Biochemist: The target is a bacterial HicB family antitoxin from a type II toxin-antitoxin system: MNTMTYNGYHARIEFDAEDEVFFGKIAGISDVIGFHGDSVAELKKAFHEAVDDYLETCRKIGKEPQRPYSGKMMFRVAPEVHRRAALAAELSGKSLNQWAEEVLEEAADHFAEARLSA

The starting nanobody, numbered sequentially, is: QLQLQESGPGLVKPSETLSLTCTVSGGSVSERYDWWGWIRQPPGKGLEWIGDIHYTGSTNYNPSLENRVTISVDTSKNQFSLKLSSVTAADTAVYYCARLFGPISVGEPSLVRGQGTLVTVSS

This is the structural model for those sequences.
Amino acid sequence: MNTMTYNGYHARIEFDAEDEVFFGKIAGISDVIGFHGDSVAELKKAFHEAVDDYLETCRKIGKEPQRPYSGKMMFRVAPEVHRRAALAAELSGKSLNQWAEEVLEEAADHFAEARLSA
Amino acid sequence: QLQLQESGPGLVKPSETLSLTCTVSGGSVSERYDWWGWIRQPPGKGLEWIGDIHYTGSTNYNPSLENRVTISVDTSKNQFSLKLSSVTAADTAVYYCARLFGPISVGEPSLVRGQGTLVTVSS
């Protein structure tokens, strides 16, 4: 798990061999927002400033900032899958959202356990 | 010091194409993490993001305008441009070119904006 998080945004760090520098990007959004630094401390500061700058720039130019992990997800699934999920939720006494969230959480937790045990 | 300068006609007739060029000096459009873009401010209204481009040609457009907008970059001239087709009076605005996003080092903001140029859509 990448632990660099700020104001609801997450960082992904890479080594840029061409420039010989550690480079970071804000993860989970389609806007490509980067930052860099020569040390962990500089990278953390640059990440915070990149998030603050992104939000301020969006506000200044009238662009809606993208947010990763909003809790809103949209899927296109086969109609039969949709029907079975909806029925399972109903028979469980849950909304489709509640049912789907529990399923997704269990799947994500199972995936994380598998990687940790490898 | 990075500087951006808009150029192009200040008057455009309805239904025609608005065309602007931004000339960049004191830096290069070919930076790996920089995004170059256009914003506008109609009279009495707030700023509206039009779109942006990476020097590789990859673009992002405001969904409300994307059917009419083309942004391009010419790395050999250190320029990028805007074409907005089928204009109406609603497209009258001050247009700015800018570096909208770029990598952050401590203490350096990403947004660098030109002075702006008024484009009037009128018969």
């Amino acid at each position: 798990m990448n632990t660099m998080t700020y104001n609801g945004y997450h960082a992904r760090i890479e080594f840029d061999a061409e420039d010989e520098v550690f480079f970071g990007k804000i993860a989970g959004i389609s806007d490509v927002i980067g930052f860099h630094g020569d040390s962990v401390a500089e990278l953390k500061k640059a990440f915070h400033e990149a998030v603050d700058d992104y939000l301020e720039t969006c506000r200044k130019i009238g662009k809606e900032p993208q947010r990763p992990y909003s809790g809103k997800m949209m899927f296109r699934v086969a109609p039969e899958v949709h029907r079975r999920a909806a029925l399972a939720a109903e028979l469980s006494g849950k909304s489709l959202n509640q049912w789907a969230e529990e399923v997704l959480e269990e799947a994500a937790d199972h995936f994380a356990e598998a990687r940790l045990s490898a | 010091q990075l500087q951006l300068q808009e150029s192009g006609p200040g008057l455009v007739k309805p239904s025609e194409t608005l065309s602007l060029t931004c000339t960049v000096s004191g830096g290069s459009v070919s930076e790996r993490y920089d995004w170059w873009g256009w914003i506008r401010q109609p009279p009495g209204k707030g700023l509206e993001w039009i779109g942006d481009i990476h020097y590789t040609g990859s673009t992002n457009y405001n969904p409300s305008l994307e059917n009419r907008v083309t942004i391009s970059v010419d790395t050999s001239k250190n320029q990028f441009s805007l074409k907005l087709s089928s204009v109406t009076a609603a497209d009258t605005a001050v247009y700015y070119c800018a570096r909208l996003f770029g990598p952050i080092s401590v203490g350096e903001p990403s947004l660098v904006r030109g002075q702006g140029t008024l484009v009037t859509v009128s018969s």

Structural biologist: All structures and outcomes here are computed, not measured.

Biochemist: What does the binder edit V106→R do in CDR3?

Structural biologist: V106 rests against target K45 and E49. The edit is predicted to stabilize the complex, giving a new incumbent. Arginine finds no steady partner, and backbone hydrogen bonds to target G34 and E49 disappear, so the contacts don't explain the gain.

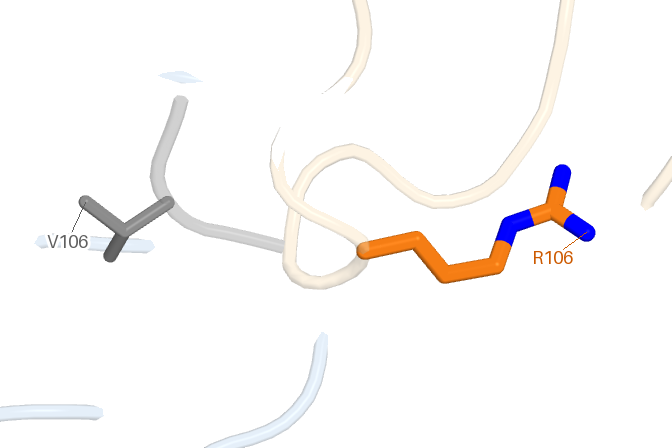
V106→R, with the old binder overlaid on the new pose and no target residue near enough to draw (close-ups show old side chains gray, new ones orange and target residues blue). Throughout, dashed lines are the polar contacts of just the one model drawn; a bond that most other predictions lack is treated as absent in the text.

Biochemist: And T56→E in CDR2?

Structural biologist: T56 has no lasting target contact. Computed binding is about level, so threonine stays. Glutamate also finds no partner, probably explaining the indifference.

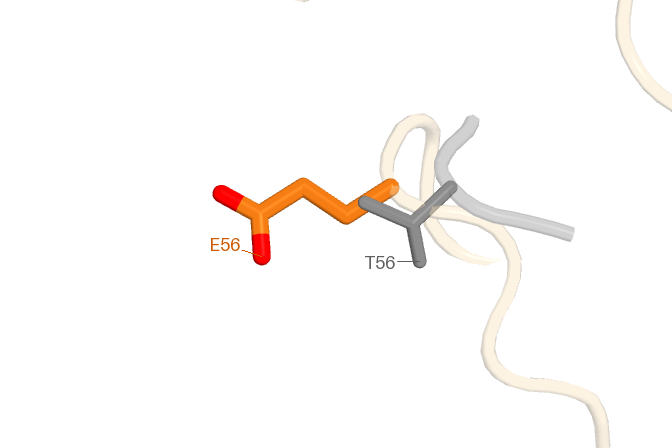
T56→E, with no target residue near enough to draw.

Biochemist: What about F101→G in CDR3?

Structural biologist: F101 nestles among target I33, Y54, T57, C58 and K63. The edit is computed to be unfavorable and is dropped. No reliable docking emerges, plausibly because glycine leaves that largely nonpolar pocket empty.

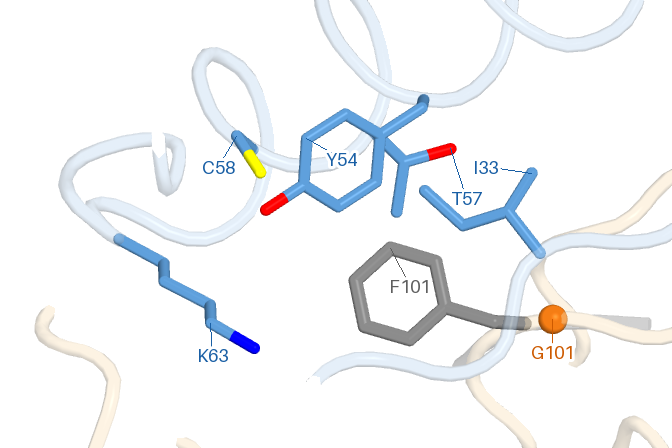
F101→G beside target I33, Y54, T57, C58 and K63.

Biochemist: How does S110→F fare in the same loop?

Structural biologist: S110 hydrogen-bonds to target D53. Computed binding goes down sharply, so serine stays. The binder's placement becomes uncertain; a bulky ring unable to make that bond probably suits the aspartate poorly.

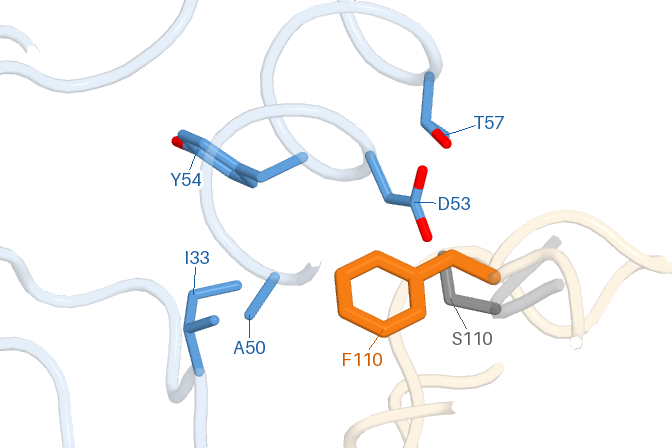
S110→F near target A50, D53, Y54 and T57.

Biochemist: What happens with Y33→F in CDR1?

Structural biologist: Y33 lies against target F23 and V32. The edit is expected to enhance affinity and is kept. Phenylalanine retains both contacts and adds target K25 and G34, suggesting that the ring settles more closely without its hydroxyl.

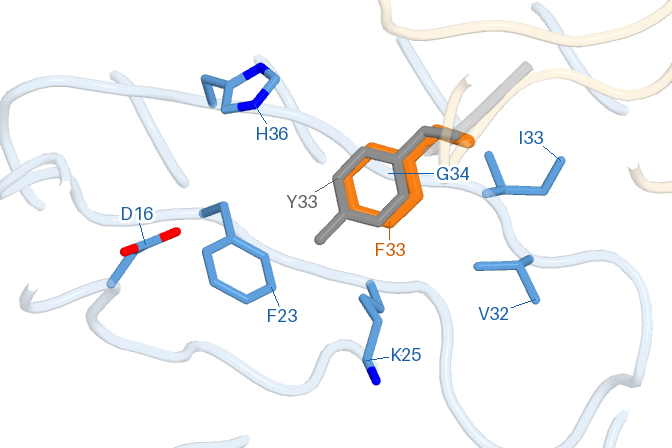
Y33→F among target F23, K25, V32 and G34.

Biochemist: And F101→H?

Structural biologist: F101 occupies the pocket around target Y54. The score is essentially unchanged, and the incumbent stands. Histidine loses target C58 but keeps I33, Y54 and T57 and hydrogen-bonds to K63, which may offset its smaller ring.

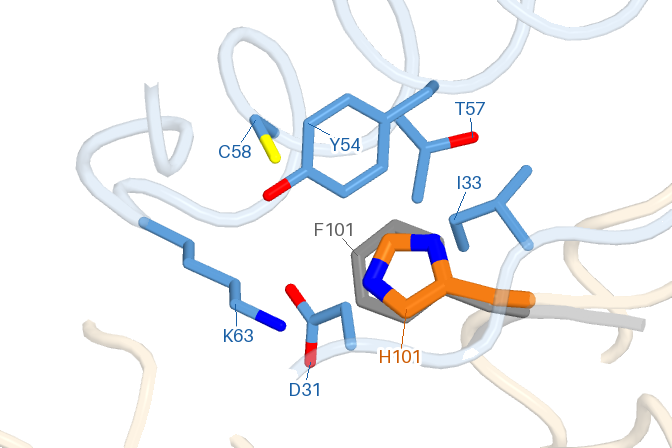
F101→H with target I33, Y54, T57 and K63.

Biochemist: What does I104→L do in CDR3?

Structural biologist: I104 sits on the target helix at E49, A50 and D53. Predicted affinity holds steady, so isoleucine remains. Leucine keeps target E49 and D53, apparently enough for a similarly sized hydrophobic residue.

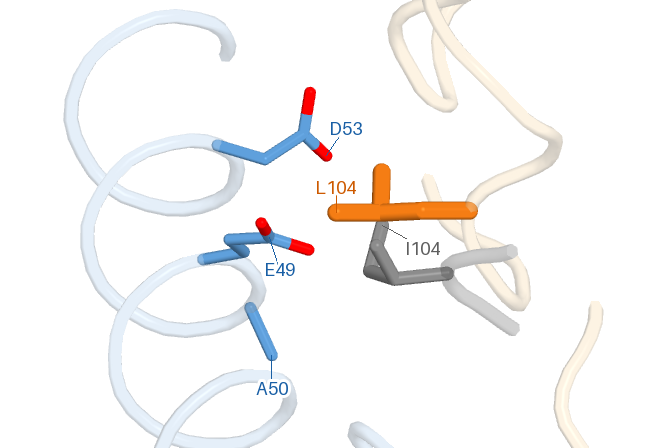
I104→L against target E49, A50 and D53.

Biochemist: What about reversing a CDR1 charge with R32→E?

Structural biologist: R32 touches target F23, close to the similarly charged K25. The edit is computed to be neutral and isn't adopted. Glutamate forms a salt bridge with target K25 but loses F23, and these effects may cancel.

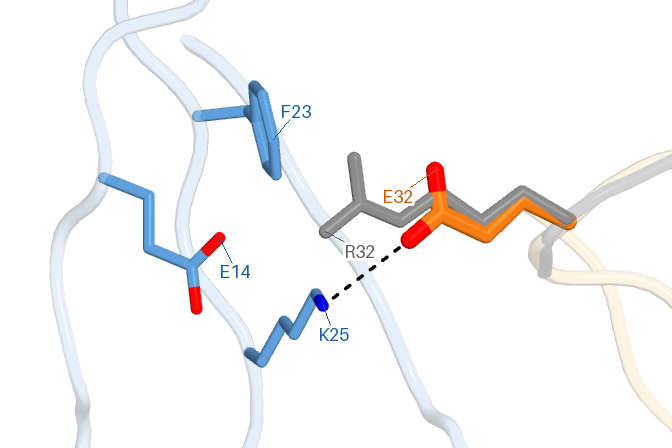
R32→E near target E14, F23 and K25.

Biochemist: How does the round with F33→Y + F101→K + P103→F go?

Structural biologist: F33 covers the patch around target F23, F101 fills its pocket, and CDR3's P103 grazes target G34 and H36. The set is predicted to destabilize the complex greatly and is discarded. No dependable arrangement emerges. Burying lysine could be costly, but this round cannot separate the edits.

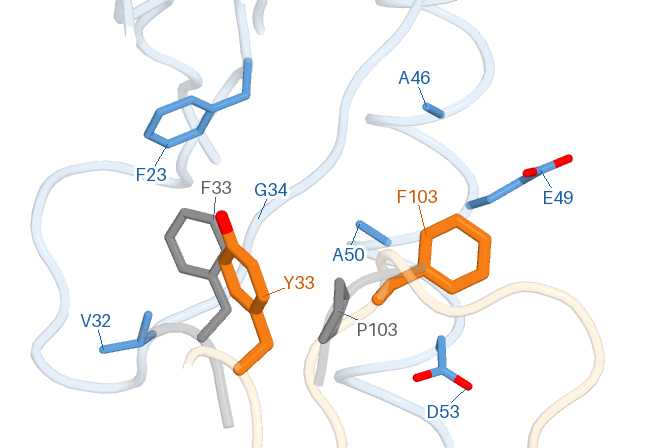
F33→Y + P103→F with target F23, V32, G34, E49 and D53.

Biochemist: And L111→T in CDR3?

Structural biologist: L111 brushes target T57 and I61. The variant is inferior by the score, so leucine stays. Threonine hydrogen-bonds to target T57, but binder S110 loses its backbone bond to target D53, perhaps the more valuable link.

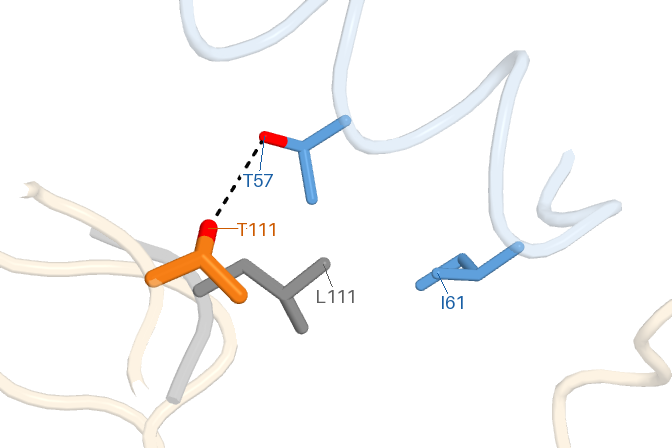
L111→T beside target T57 and I61.

Biochemist: What does F101→K do alone?

Structural biologist: F101 contacts target I33, Y54, T57, C58 and K63. The edit is expected to reduce affinity severely and is rejected. The docking is uncertain, but a positive charge probably fits badly in a nonpolar pocket beside target K63.

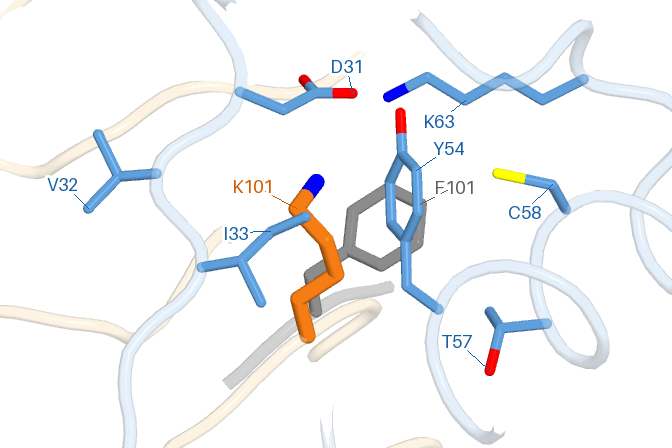
F101→K among target I33, Y54, T57 and K63.

Biochemist: What about its neighbor, L100→I?

Structural biologist: L100 leans on target I61. Computed binding hardly moves, and leucine is retained. Isoleucine makes the same contact, so either shape seems adequate, although binder D52 loses its salt bridge to target K63.

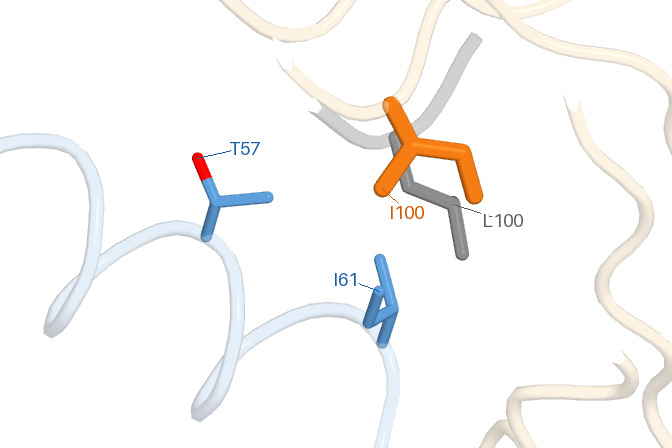
L100→I next to target T57 and I61.

Biochemist: And F101→L?

Structural biologist: F101 spans the pocket from target I33 to K63. The edit is predicted to destabilize the complex, so the incumbent stands. Leucine reaches only target D31 and Y54, suggesting that a flat ring matters more than hydrophobicity alone.

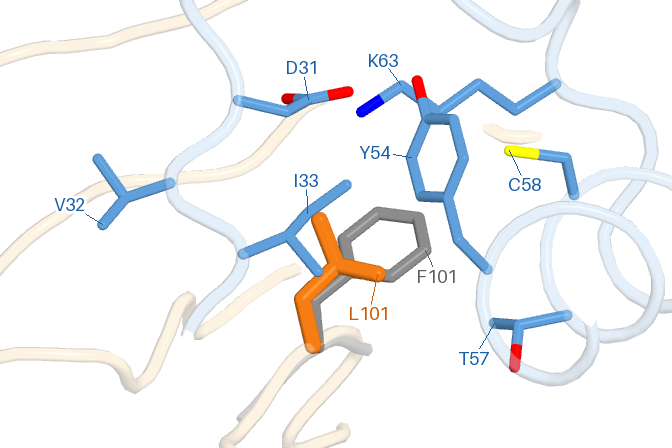
F101→L with target D31, I33, Y54 and K63.

Biochemist: How does W35→I fare in CDR1?

Structural biologist: W35 lies on target D31 and V32, hydrogen-bonding to the latter's backbone. Computed binding goes up, and the edit is carried forward. Isoleucine touches only target V32, which binder F33 releases, while binder N60 gains a hydrogen bond to target S30. Less bulk may let this target loop settle differently.

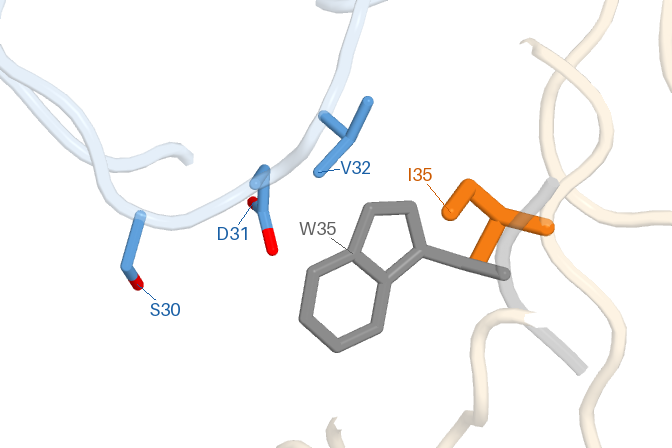
W35→I beside target S30, D31 and V32.

Biochemist: What comes of F33→Y + I35→W + S58→N?

Structural biologist: F33 touches target F23, K25, G34 and H36, I35 touches target V32, and CDR2's S58 has no steady partner. The combination is far inferior by the score and is dropped. Tyrosine meets target F23, V32 and G34, tryptophan regains its earlier contacts, and asparagine stays unengaged. Undoing two favorable edits probably hurts, though S58→N may contribute.

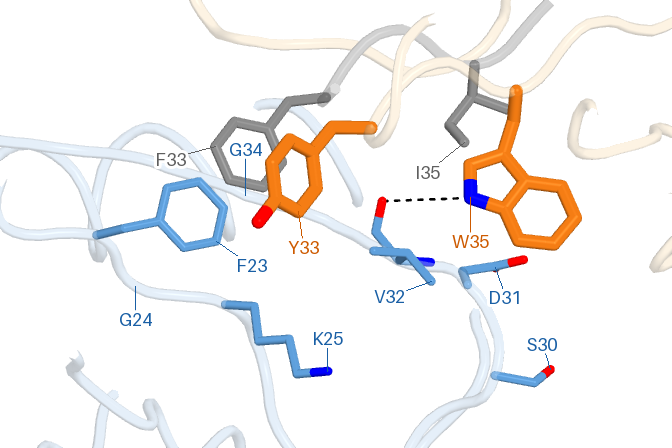
F33→Y + I35→W near target F23, D31, V32 and G34.

Biochemist: And R32→Y + F101→H + L111→F?

Structural biologist: R32 forms a salt bridge with target D16 and touches F23, F101 fills its pocket, and L111 meets target I61. Together the edits are computed to be favorable, and all join the incumbent. Tyrosine rests on target V32, histidine hydrogen-bonds to target K63 from the pocket, and phenylalanine covers target T57 and I61. Binder F33 also gains target V32 and I33. Broader aromatic packing may help, but no single edit can be credited.

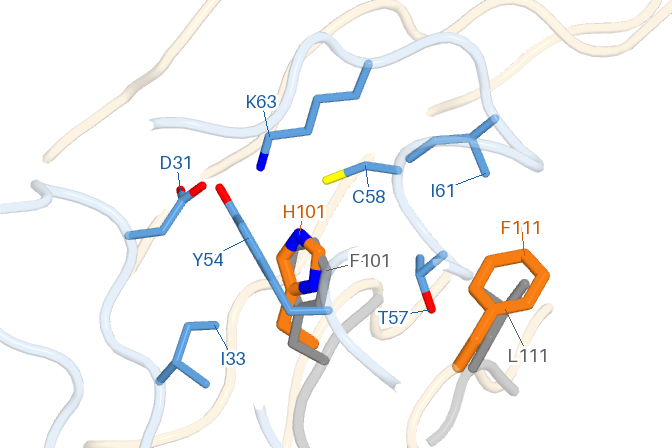
F101→H + L111→F with target I33, Y54, T57, I61 and K63.

Biochemist: What does S110→K do?

Structural biologist: S110 hydrogen-bonds to target D53 through both backbone and side chain. The edit is expected to reduce affinity greatly, so serine stays. Despite its opposite charge, lysine merely lies against target D53, and binder H101 loses its bond to target K63. The site seems to need a small hydrogen-bonding residue.

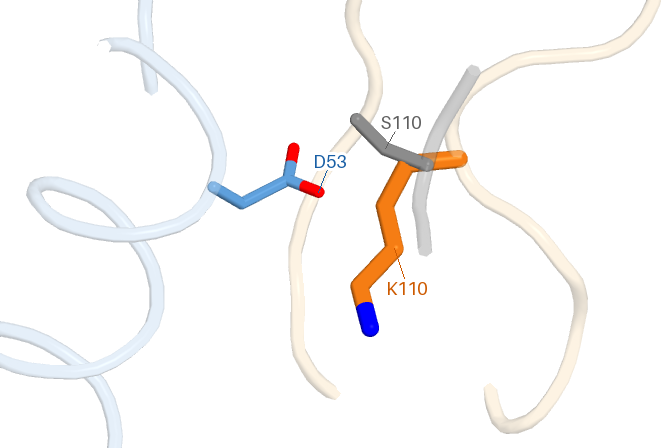
S110→K beside target D53.

Biochemist: And H101→L?

Structural biologist: H101 contacts target I33, Y54 and T57 and hydrogen-bonds to K63. Computed binding goes down, so histidine stays. Leucine keeps only target Y54, again suggesting that the pocket prefers a ring.

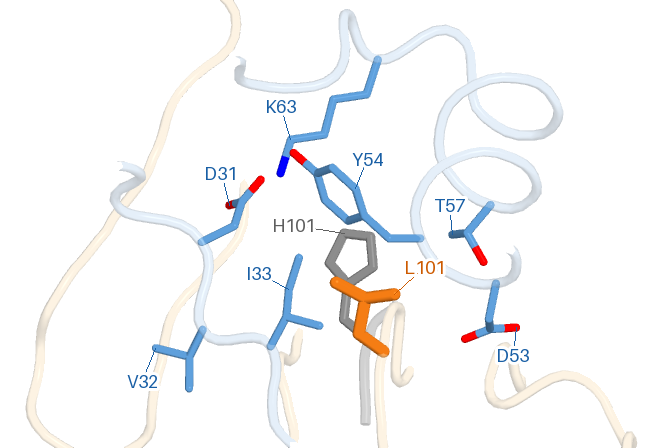
H101→L among target I33, Y54, T57 and K63.

Biochemist: Which design is best overall?

Structural biologist: The incumbent carrying R32→Y + Y33→F + W35→I + F101→H + V106→R + L111→F, which is far superior to the start by the score and has a confidently predicted interface: QLQLQESGPGLVKPSETLSLTCTVSGGSVSEYFDIWGWIRQPPGKGLEWIGDIHYTGSTNYNPSLENRVTISVDTSKNQFSLKLSSVTAADTAVYYCARLHGPISRGEPSFVRGQGTLVTVSS

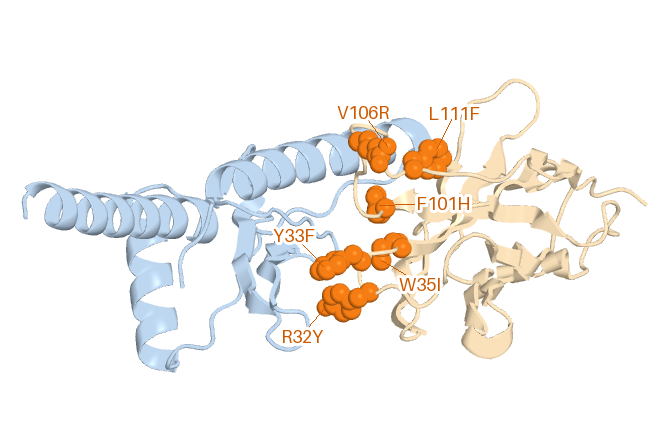
The final complex, with the target pale blue, the binder pale orange and side chains that differ from the start as orange spheres.

Biochemist: What does this target want from a binder?

Structural biologist: In CDR3, the predictions favor a flat ring, phenylalanine or histidine, at 101 against target I33, Y54 and T57, and serine at 110 bonding to target D53. Hydrophobic residues at binder 100, 104 and 111 cover the target helix from E49 to I61. Binder W49 adds a backbone hydrogen bond to target I61, and binder D52 pairs with target K63, though neither position is varied.

In CDR1, they favor phenylalanine over tyrosine at 33, facing target F23, and isoleucine over tryptophan at 35. Arginine also outdoes valine at CDR3 position 106, for unclear reasons.

They disfavor glycine, leucine and especially lysine at binder 101, bulky residues at 110 and threonine at 111. A new salt bridge or hydrogen bond need not improve predicted binding when an existing contact is lost in exchange.